Target, a putative beta-lactamase-inhibitor-like PepSY-like domain-containing protein: MKNVLLLFVFLCSGYLMAQEGIAMKEVVTPPEVVRFAFEKQYPNKTAVWAMEYVGDDNDEMRYEAKFNLTTKTKALSVYDNLGNLKATETQIPLSQLPPKAQAYLKQNYPAKAIREIAIVVDDKNKTTYEVGIEKKTKFYDVVFDKNGGFDVIIQKD

Starting design, a 67-residue helical minibinder: MDYFELFRQSAGVSGLEAHSKMRRYNAILQKAEASGQPLSPEDEAELERLAAYLERFRRRRARRRAQ

Computed backbone of the complex, before any changes:
């Protein structure tokens, strides 16, 4: 069925409708333990939830809460299926990136290509920075380590 | 476009695992380049799994961003 999913949007998306472009977007209802963990951490915030499989066998679930931390600041928090927080991603301005990362971006991208900037902290308190880049209608993440050193780039779309 | 709607369209599932997979992919290739040796069967299999994951991640995101 993978070929049909890639060629046609079809039965398993929405009401038997494969979205055309409607490939299952992981807008989901999280398990109650996960929802409760989010509500305890972010009282009075409303999230849109998504899910991803991770791990070597694609058998571990991650639930991702997307929400507004403030009217101007977007955030994402990631939980396992037991409600344990695995990471947070918080939108930040360009000026809060490490200077080395700022220099890399200025050297490699026009300012208008930069779509979104976030600080990411995982459950081991490791910090990275993610920068969303739009280039020729495609989206990429450029990732920097805590010191602003280039880490990886990956196509998101 | 409405600010909240743009947020919903542009950001999907976190890329954290995909970043980790890409990092691992690059590390395997770097090791082979540095050693000058062919990839071991284990490393080849791991690269295939990593590439498959990364392709699924990209296709999932590319199919649709809000309808």
């Amino acid at each position: 069925m993978k070929n049909v999913l890639l060629l046609f949007v079809f039965l398993c998306s929405g009401y038997l409708m494969a979205q055309e472009g409607i490939a299952m977007k992981e807008v989901v209802t999280p398990p109650e333990v996960v929802r409760f963990a989010f509500e305890k951490q972010y009282p009075n915030k409303t999230a849109v939830w998504a899910m991803e499989y991770v791990g070597d066998d694609n058998d571990e679930m991650r639930y991702e809460a997307k929400f507004n931390l403030t009217t101007k600041t977007k955030a994402l928090s990631v939980y396992d299926n037991l409600g344990n927080l695995k990471a947070t991603e918080t939108q930040i301005p360009l000026s809060q990136l490490p200077p080395k990362a700022q220099a890399y971006l200025k050297q490699n991208y026009p300012a208008k290509a930069i779509r979104e900037i976030a600080i990411v902290v995982d459950d081991k308190n490791k910090t990275t920075y993610e920068v969303g880049i739009e280039k020729k209608t495609k989206f990429y993440d450029v990732v920097f380590d805590k010191n602003g050193g280039f880490d990886v780039i990956i196509q998101k779309d | 476009m409405d600010y909240f709607e743009l947020f919903r369209q542009s950001a999907g599932v976190s890329g954290l695992e995909a970043h980790s997979k890409m990092r691992r992919y690059n590390a395997i290739l770097q090791k082979a380049e540095a050693s000058g040796q062919p990839l071991s069967p284990e490393d080849e299999a791991e690269l295939e799994r990593l590439a498959a994951y990364l392709e699924r991640f990209r296709r999932r995101r590319a199919r649709r961003r809000a309808q």

The site lies mostly on the target's strands, where acidic side chains surround hydrophobic ones such as Val143, Val152 and Ile154. From binder helix 2, His19 hydrogen-bonds to target Glu130 and Asp141, while Lys21 and Arg23 form salt bridges with target Asp56 and Asp151. Helix 3 covers the target's last residues, Ile154 to Asp157. All structures and binding outcomes here are computed predictions, not measurements.

The first mutant combines H19F and A62E. Besides making hydrogen bonds, His19 rests against target Val143; Ala62, in helix 3, touches target Asp157. Carrying both mutations, the modelled complex appears far less stable than that of the starting design, which remains the parent. No reliable pose emerges. Phenylalanine cannot replace histidine's hydrogen bonds, and glutamate brings negative charge near an aspartate, so either could be responsible.

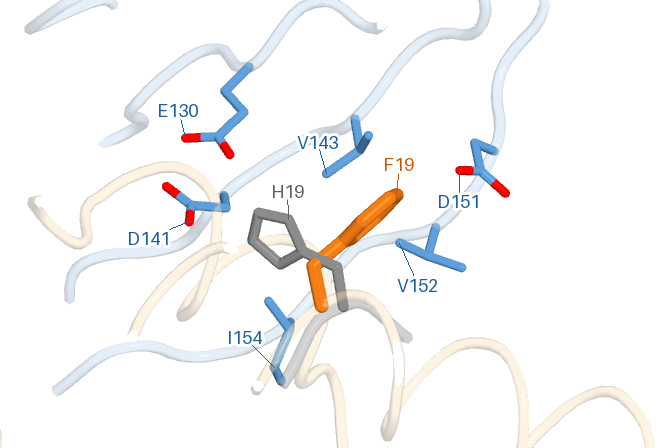
H19F on the parent's pose, with the old side chain gray, the new one orange, and target residues including Glu130, Asp141 and Val143 blue. Each close-up shows one of several predicted models, with close polar atoms joined by dashes; a bond that most other predictions lack is treated as absent in the text.

R8I replaces a helix 1 arginine that has no steady contact with the target. Once it is made, the predicted interaction is about the same as the parent's. Ile8 leans on target Lys66, and binder His19 and Met22 reach target Ile154. These added contacts bring no evident benefit, and the mutation is not kept.

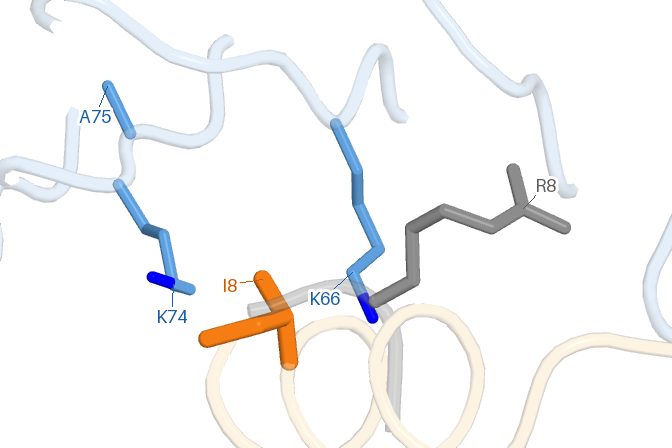
R8I with target Lys66, Lys74 and Ala75, the parent laid onto the new pose.

Next come R23A and F57I. Arg23 pairs with target Asp151 and lies against Val152, while Phe57 in helix 3 covers target Ile154 and Lys156. The prediction for the pair is a probable impairment, and the parent stays. The mutant cannot be placed with confidence. Losing the salt bridge, the broad aromatic surface or both may explain this.

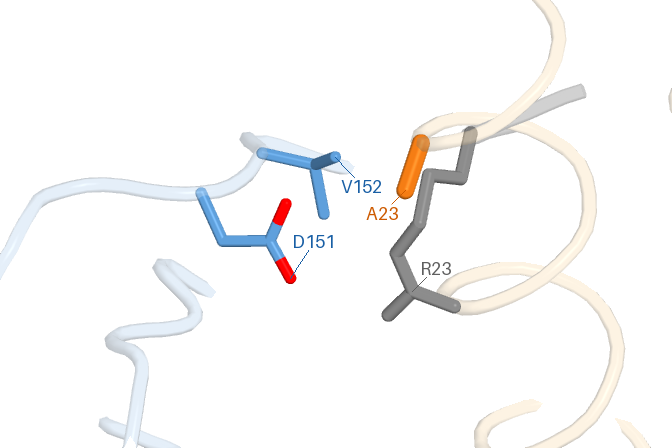
R23A with target Asp151 and Val152.

R58N shortens a helix 3 arginine that lies along target Gln155 and Asp157. Following this mutation, the binder is expected to bind more weakly, and it is set aside. Its pose is uncertain. The target's acidic chain end plausibly favors a long, positive side chain, and asparagine is also less suited to a helix.

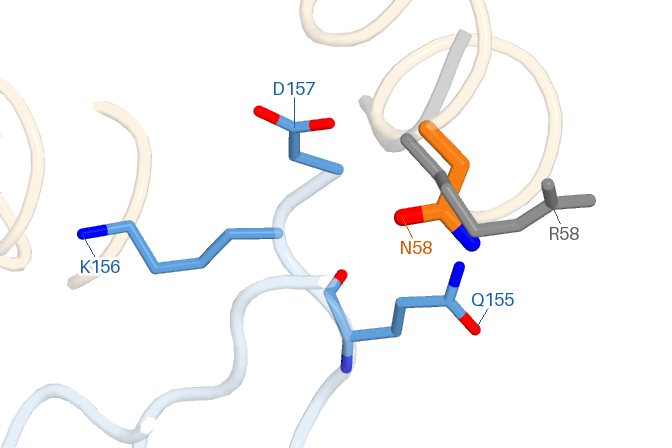
R58N on the parent's pose, with target Gln155, Lys156 and Asp157.

F7Y and A11G alter helix 1 and the loop after it, where Phe7 grazes target Lys66 and Ala11 grazes target Glu116. Their computed consequence for complex formation is no real difference, and neither is kept. The binder shifts, setting Tyr7 against target Glu26 and letting Arg64 hydrogen-bond to the backbone of target Met51, while Gly11 makes only glancing contacts. One arrangement seems to be traded for a comparable one.

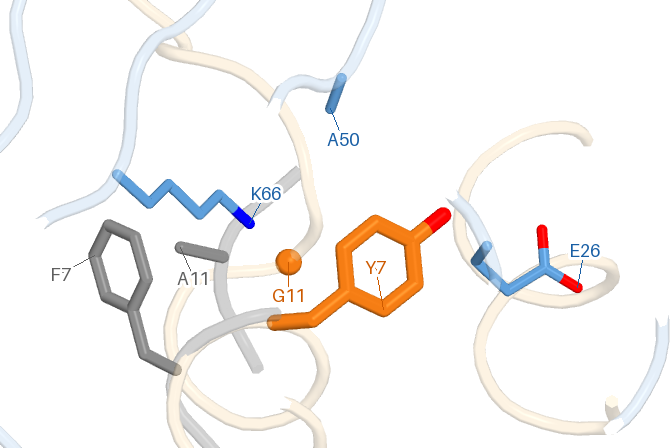
F7Y and A11G with target Glu26, Ala50 and Lys66, the parent laid onto the new pose.

A11S and H19W change the loop alanine near target Glu116 and the histidine bonded to target Glu130 and Asp141. With these mutations, the modelled complex looks far less stable, so the parent stands. There is no dependable pose to inspect. Tryptophan may be too large for the histidine's place, although a contribution from Ser11 cannot be excluded.

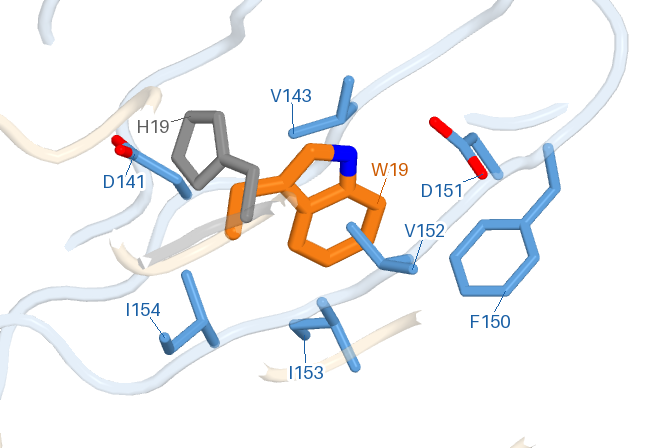
H19W on the parent's pose, with target residues including Asp141, Val143 and Ile154.

E17L and R58V replace two charged residues with hydrophobic ones. Glu17 in helix 2 rests on target Val54, and Arg58 in helix 3 runs along target Gln155 and Asp157. Once both are made, the predicted interaction is greatly weakened, and neither is kept. The model finds no clear placement for the binder. As with R58N, losing the long, positive side chain beside the target's acidic end may contribute, but the effect of Leu17 cannot be separated from it.

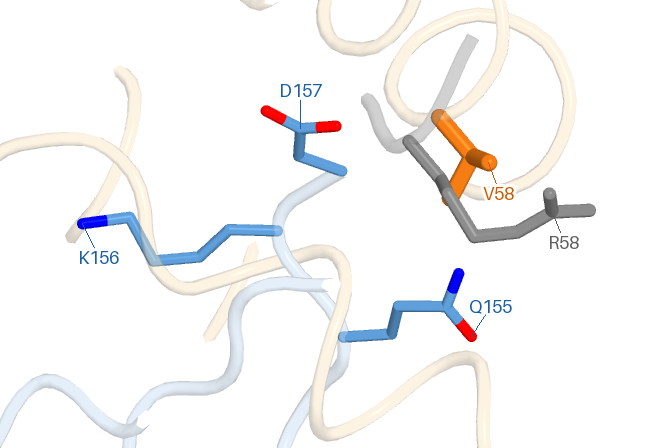
R58V on the parent's pose, with target Gln155, Lys156 and Asp157.

The next mutant carries S10W and R24E. Ser10, in the loop, only brushes target Glu116 and Lys156, and Arg24 in helix 2 has no lasting target contact. The computed outcome is a probable improvement, and this mutant becomes the parent. In a shifted pose, Trp10 packs against target Lys66, Lys74, Leu76, Glu89, Gln91 and Ala118, and binder His19 and Met22 gain target Ile154. Burying the indole among hydrophobic residues and the carbon stems of polar ones is a likely benefit. Glu24 makes no steady contact, but its share is not isolated.

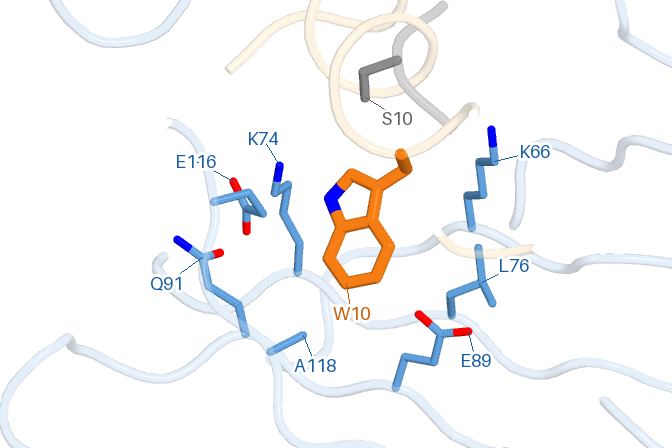
S10W with target residues including Lys74, Leu76, Glu89 and Gln91, the earlier binder laid onto the new pose.

H19Y is tried alone. In this parent, His19 hydrogen-bonds to target Asp141 and fits against Glu130, Val143 and Ile154. Following the mutation, the binder is expected to bind far more weakly, so histidine stays. The mutant has no well-defined pose. An aromatic ring alone apparently does not suffice: the compact imidazole probably donates to the carboxylate from a position that larger rings cannot match.

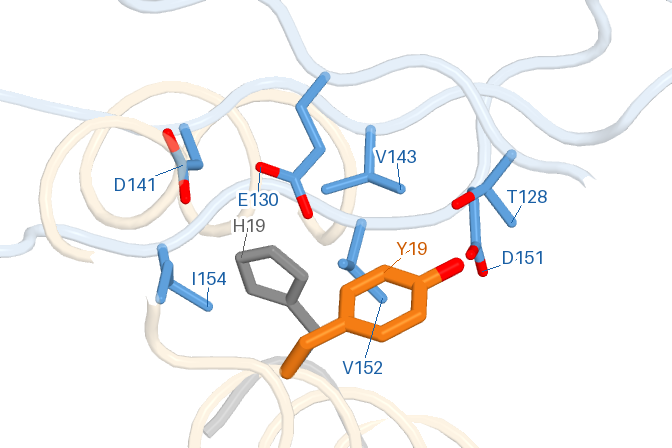
H19Y on the parent's pose, with target residues including Glu130, Asp141 and Val143.

V13A trims a helix 2 valine that touched target Glu52 and Glu64 at the start but has no steady contact in the current parent. Its predicted consequence for complex formation is a large gain, and the mutation is carried forward. The pose moves again. The Ala13 backbone hydrogen-bonds to target Glu52 and Glu64, and the residue meets target Arg62. Binder Ser14 and Gln9 gain backbone hydrogen bonds to target Glu52 and Lys156 respectively, while binder Arg60 loses its salt bridge to Glu52. The smaller side chain likely lets the start of helix 2, with its free amide groups, approach the carboxylates.

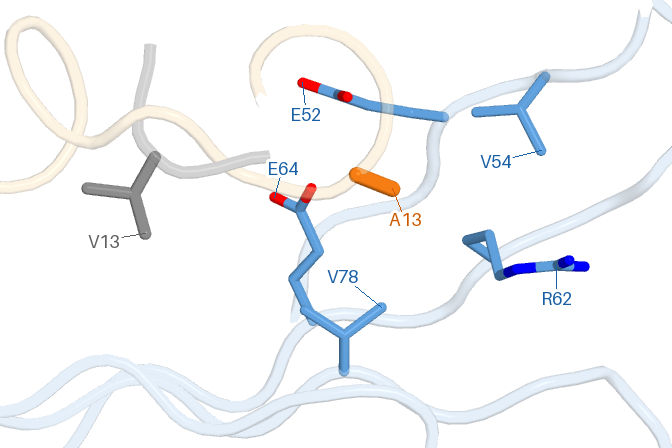
V13A with target residues including Glu52, Arg62 and Glu64, the earlier binder laid onto the new pose.

F7E and R23K come together. Phe7 now rests on target Lys66; Arg23 pairs with target Asp151, touches Val152 and sits near the like charge of Lys126. Carrying this pair, the modelled complex appears far less stable than the parent's, and both are dropped. No trustworthy pose results. Glutamate gives up aromatic packing, and lysine keeps the charge but not the shape of arginine; either may matter.

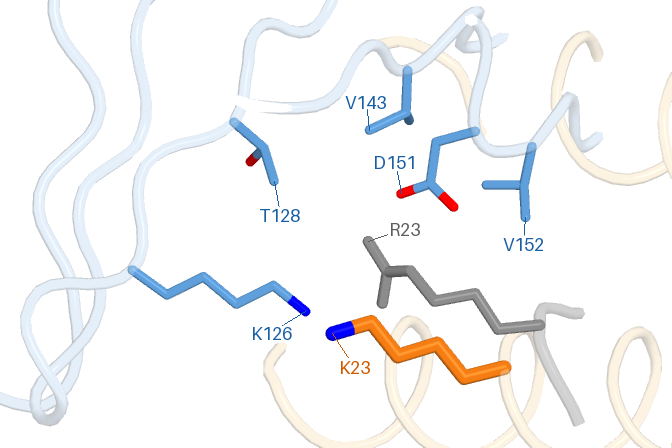
R23K on the parent's pose, with target residues including Lys126, Asp151 and Val152.

A13H and H19A exchange the alanine bonded to target Glu52 and Glu64 with the histidine bonded to target Asp141. Once the swap is made, the predicted interaction is severely undermined, and the parent is retained. In the displaced binder, both new residues merely skim the target and their hydrogen bonds are gone, as is the bond from Gln9 to target Lys156. Crowding at position 13 and a vacancy at 19 are both plausible causes.

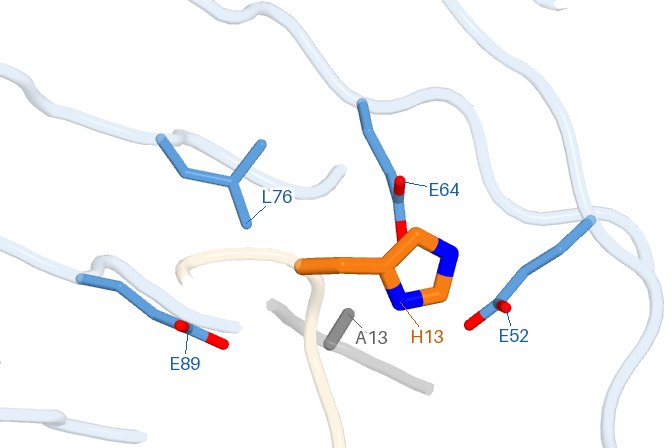
A13H with target Glu52, Glu64, Leu76 and Glu89, the parent laid onto the new pose.

M22G and F57Y concern one patch: Met22 in helix 2 lies on target Val152 and Ile154, and Phe57 on target Ile154 and Lys156. The prediction is a probable improvement, making this mutant the parent. Tyr57 keeps the same partners, and Gly22 hardly reaches the target. Binder Phe7 gains target Leu76, while Ala62 leaves target Asp157. Removing bulk may let the binder settle differently, but the contacts do not clearly explain the gain or assign it to either mutation.

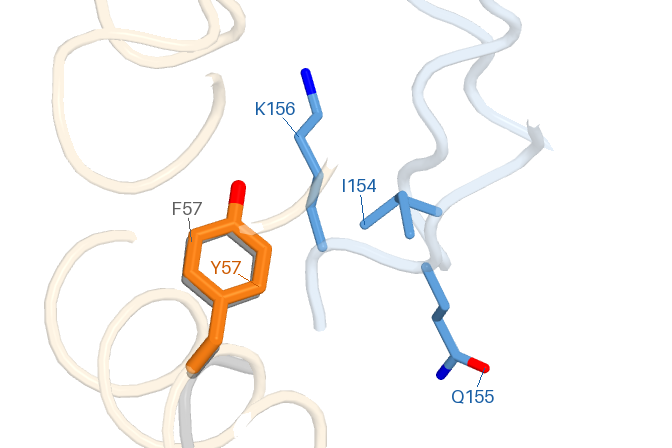
F57Y with target Ile154, Gln155 and Lys156.

W10M and G22Y follow. Trp10 spans target Lys74, Ala75, Leu76, Glu89, Gln91 and Glu116, whereas Gly22 just brushes target Val152 and Ile154. After these mutations, the binder is expected to bind more weakly, and neither is kept. Met10 no longer covers target Lys74 or Gln91, Tyr22 presses on target Val152 and Ile154, and binder Ala13 loses its bond to target Glu52. Reduced coverage at position 10 or renewed bulk at 22 could unsettle the fit.

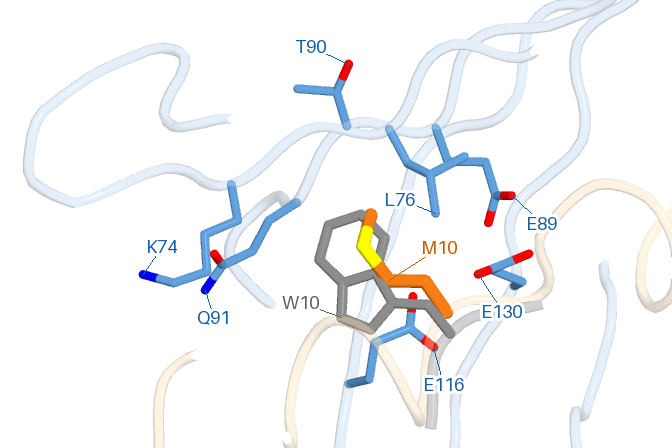
W10M with target residues including Lys74, Leu76, Glu89 and Gln91.

N26Q and Y53F sit at the rim, where Asn26 in helix 2 lightly touches target Asp151 and Val152, and binder Tyr53 in helix 3 skims target Gly55 and Asp56. Their predicted consequence for complex formation is essentially none, and the parent is unchanged. Gln26 hydrogen-bonds to the backbone of target Asp151, and Phe53 stays peripheral. An exposed hydrogen bond may simply replace one to water.

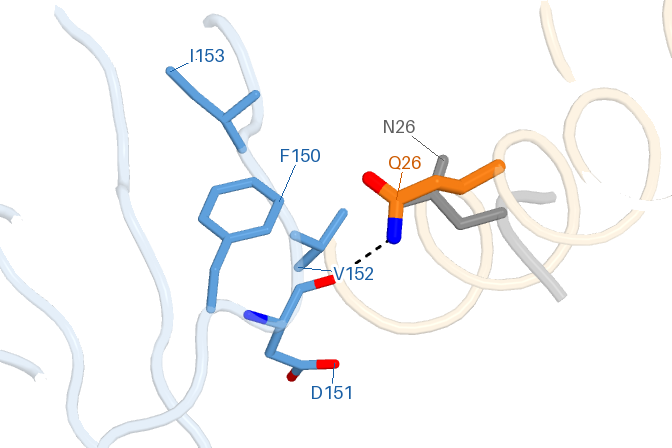
N26Q with target Phe150, Asp151, Val152 and Ile153.

L16I and L54Y replace a helix 2 leucine seated on target Glu89 and Val120 and a helix 3 leucine that scarcely meets target Ile154. Carrying them, the modelled complex appears far less stable, so both leucines stay. The pose is unresolved. Isoleucine's branching near the backbone may spoil the fit, or tyrosine may disturb packing between the binder's helices.

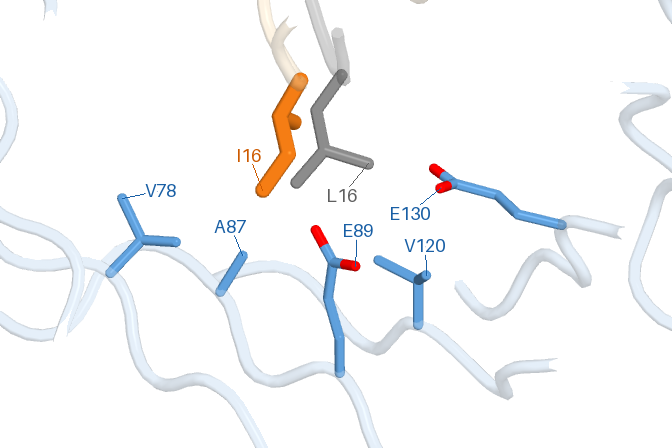
L16I with target residues including Val78, Glu89 and Val120.

S14N and L54D change the helix 2 serine that bonds to target Glu52 through both backbone and side chain, along with the leucine near target Ile154. Once they are made, the predicted interaction is greatly undermined, and the parent stands. No convincing placement is found. Asparagine may not reproduce serine's close bonding geometry, and aspartate at a hydrophobic helical position may destabilize the binder itself.

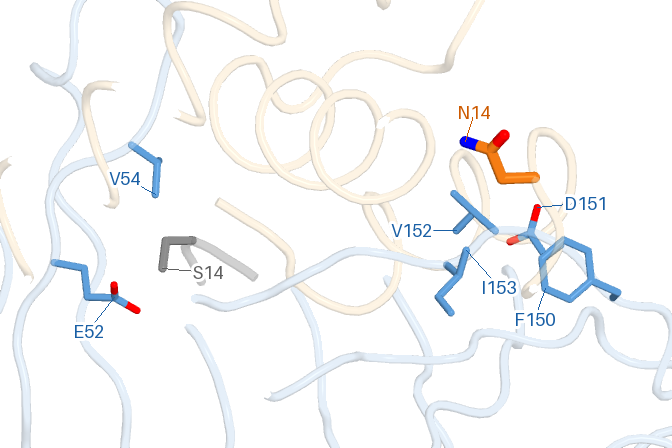
S14N on the parent's pose, with target residues including Glu52 and Val54.

The best design carries S10W, V13A, M22G, R24E and F57Y and is predicted to bind far better than the start: MDYFELFRQWAGASGLEAHSKGREYNAILQKAEASGQPLSPEDEAELERLAAYLERYRRRRARRRAQ

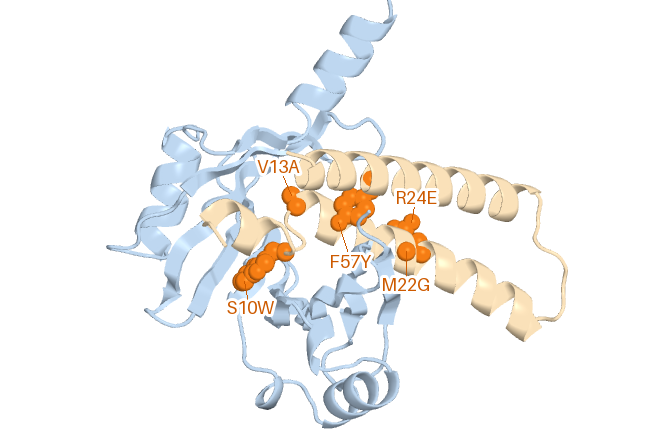
The final complex, with the target pale blue, the binder pale orange and the side chains that differ from the start as orange spheres.

The predictions favor a binder that brings its backbone close to the target's acidic strands. In the final model, binder residues 11 to 14 make backbone hydrogen bonds among target Glu52, Glu64, Glu89 and Glu130. A small residue at position 13 is the clearest isolated gain. Histidine at 19, facing target Asp141, and arginine at 58, along the target's chain end, are also supported by single mutations.

On the less direct evidence of paired mutations, the predictions favor a broad tryptophan at 10 and phenylalanine at 7 over target Leu76, a small hydrogen-bonding serine at 14, leucines at 16 and 54, arginine at 23 against target Asp151, and an aromatic ring at 57 over target Ile154, best as tyrosine alongside glycine at 22. They argue against replacing His19 with other aromatic residues, adding bulk at 13, or shortening the arginines at 23 and 58. Extra contacts at the rim, such as those from positions 8 and 26, bring no predicted advantage.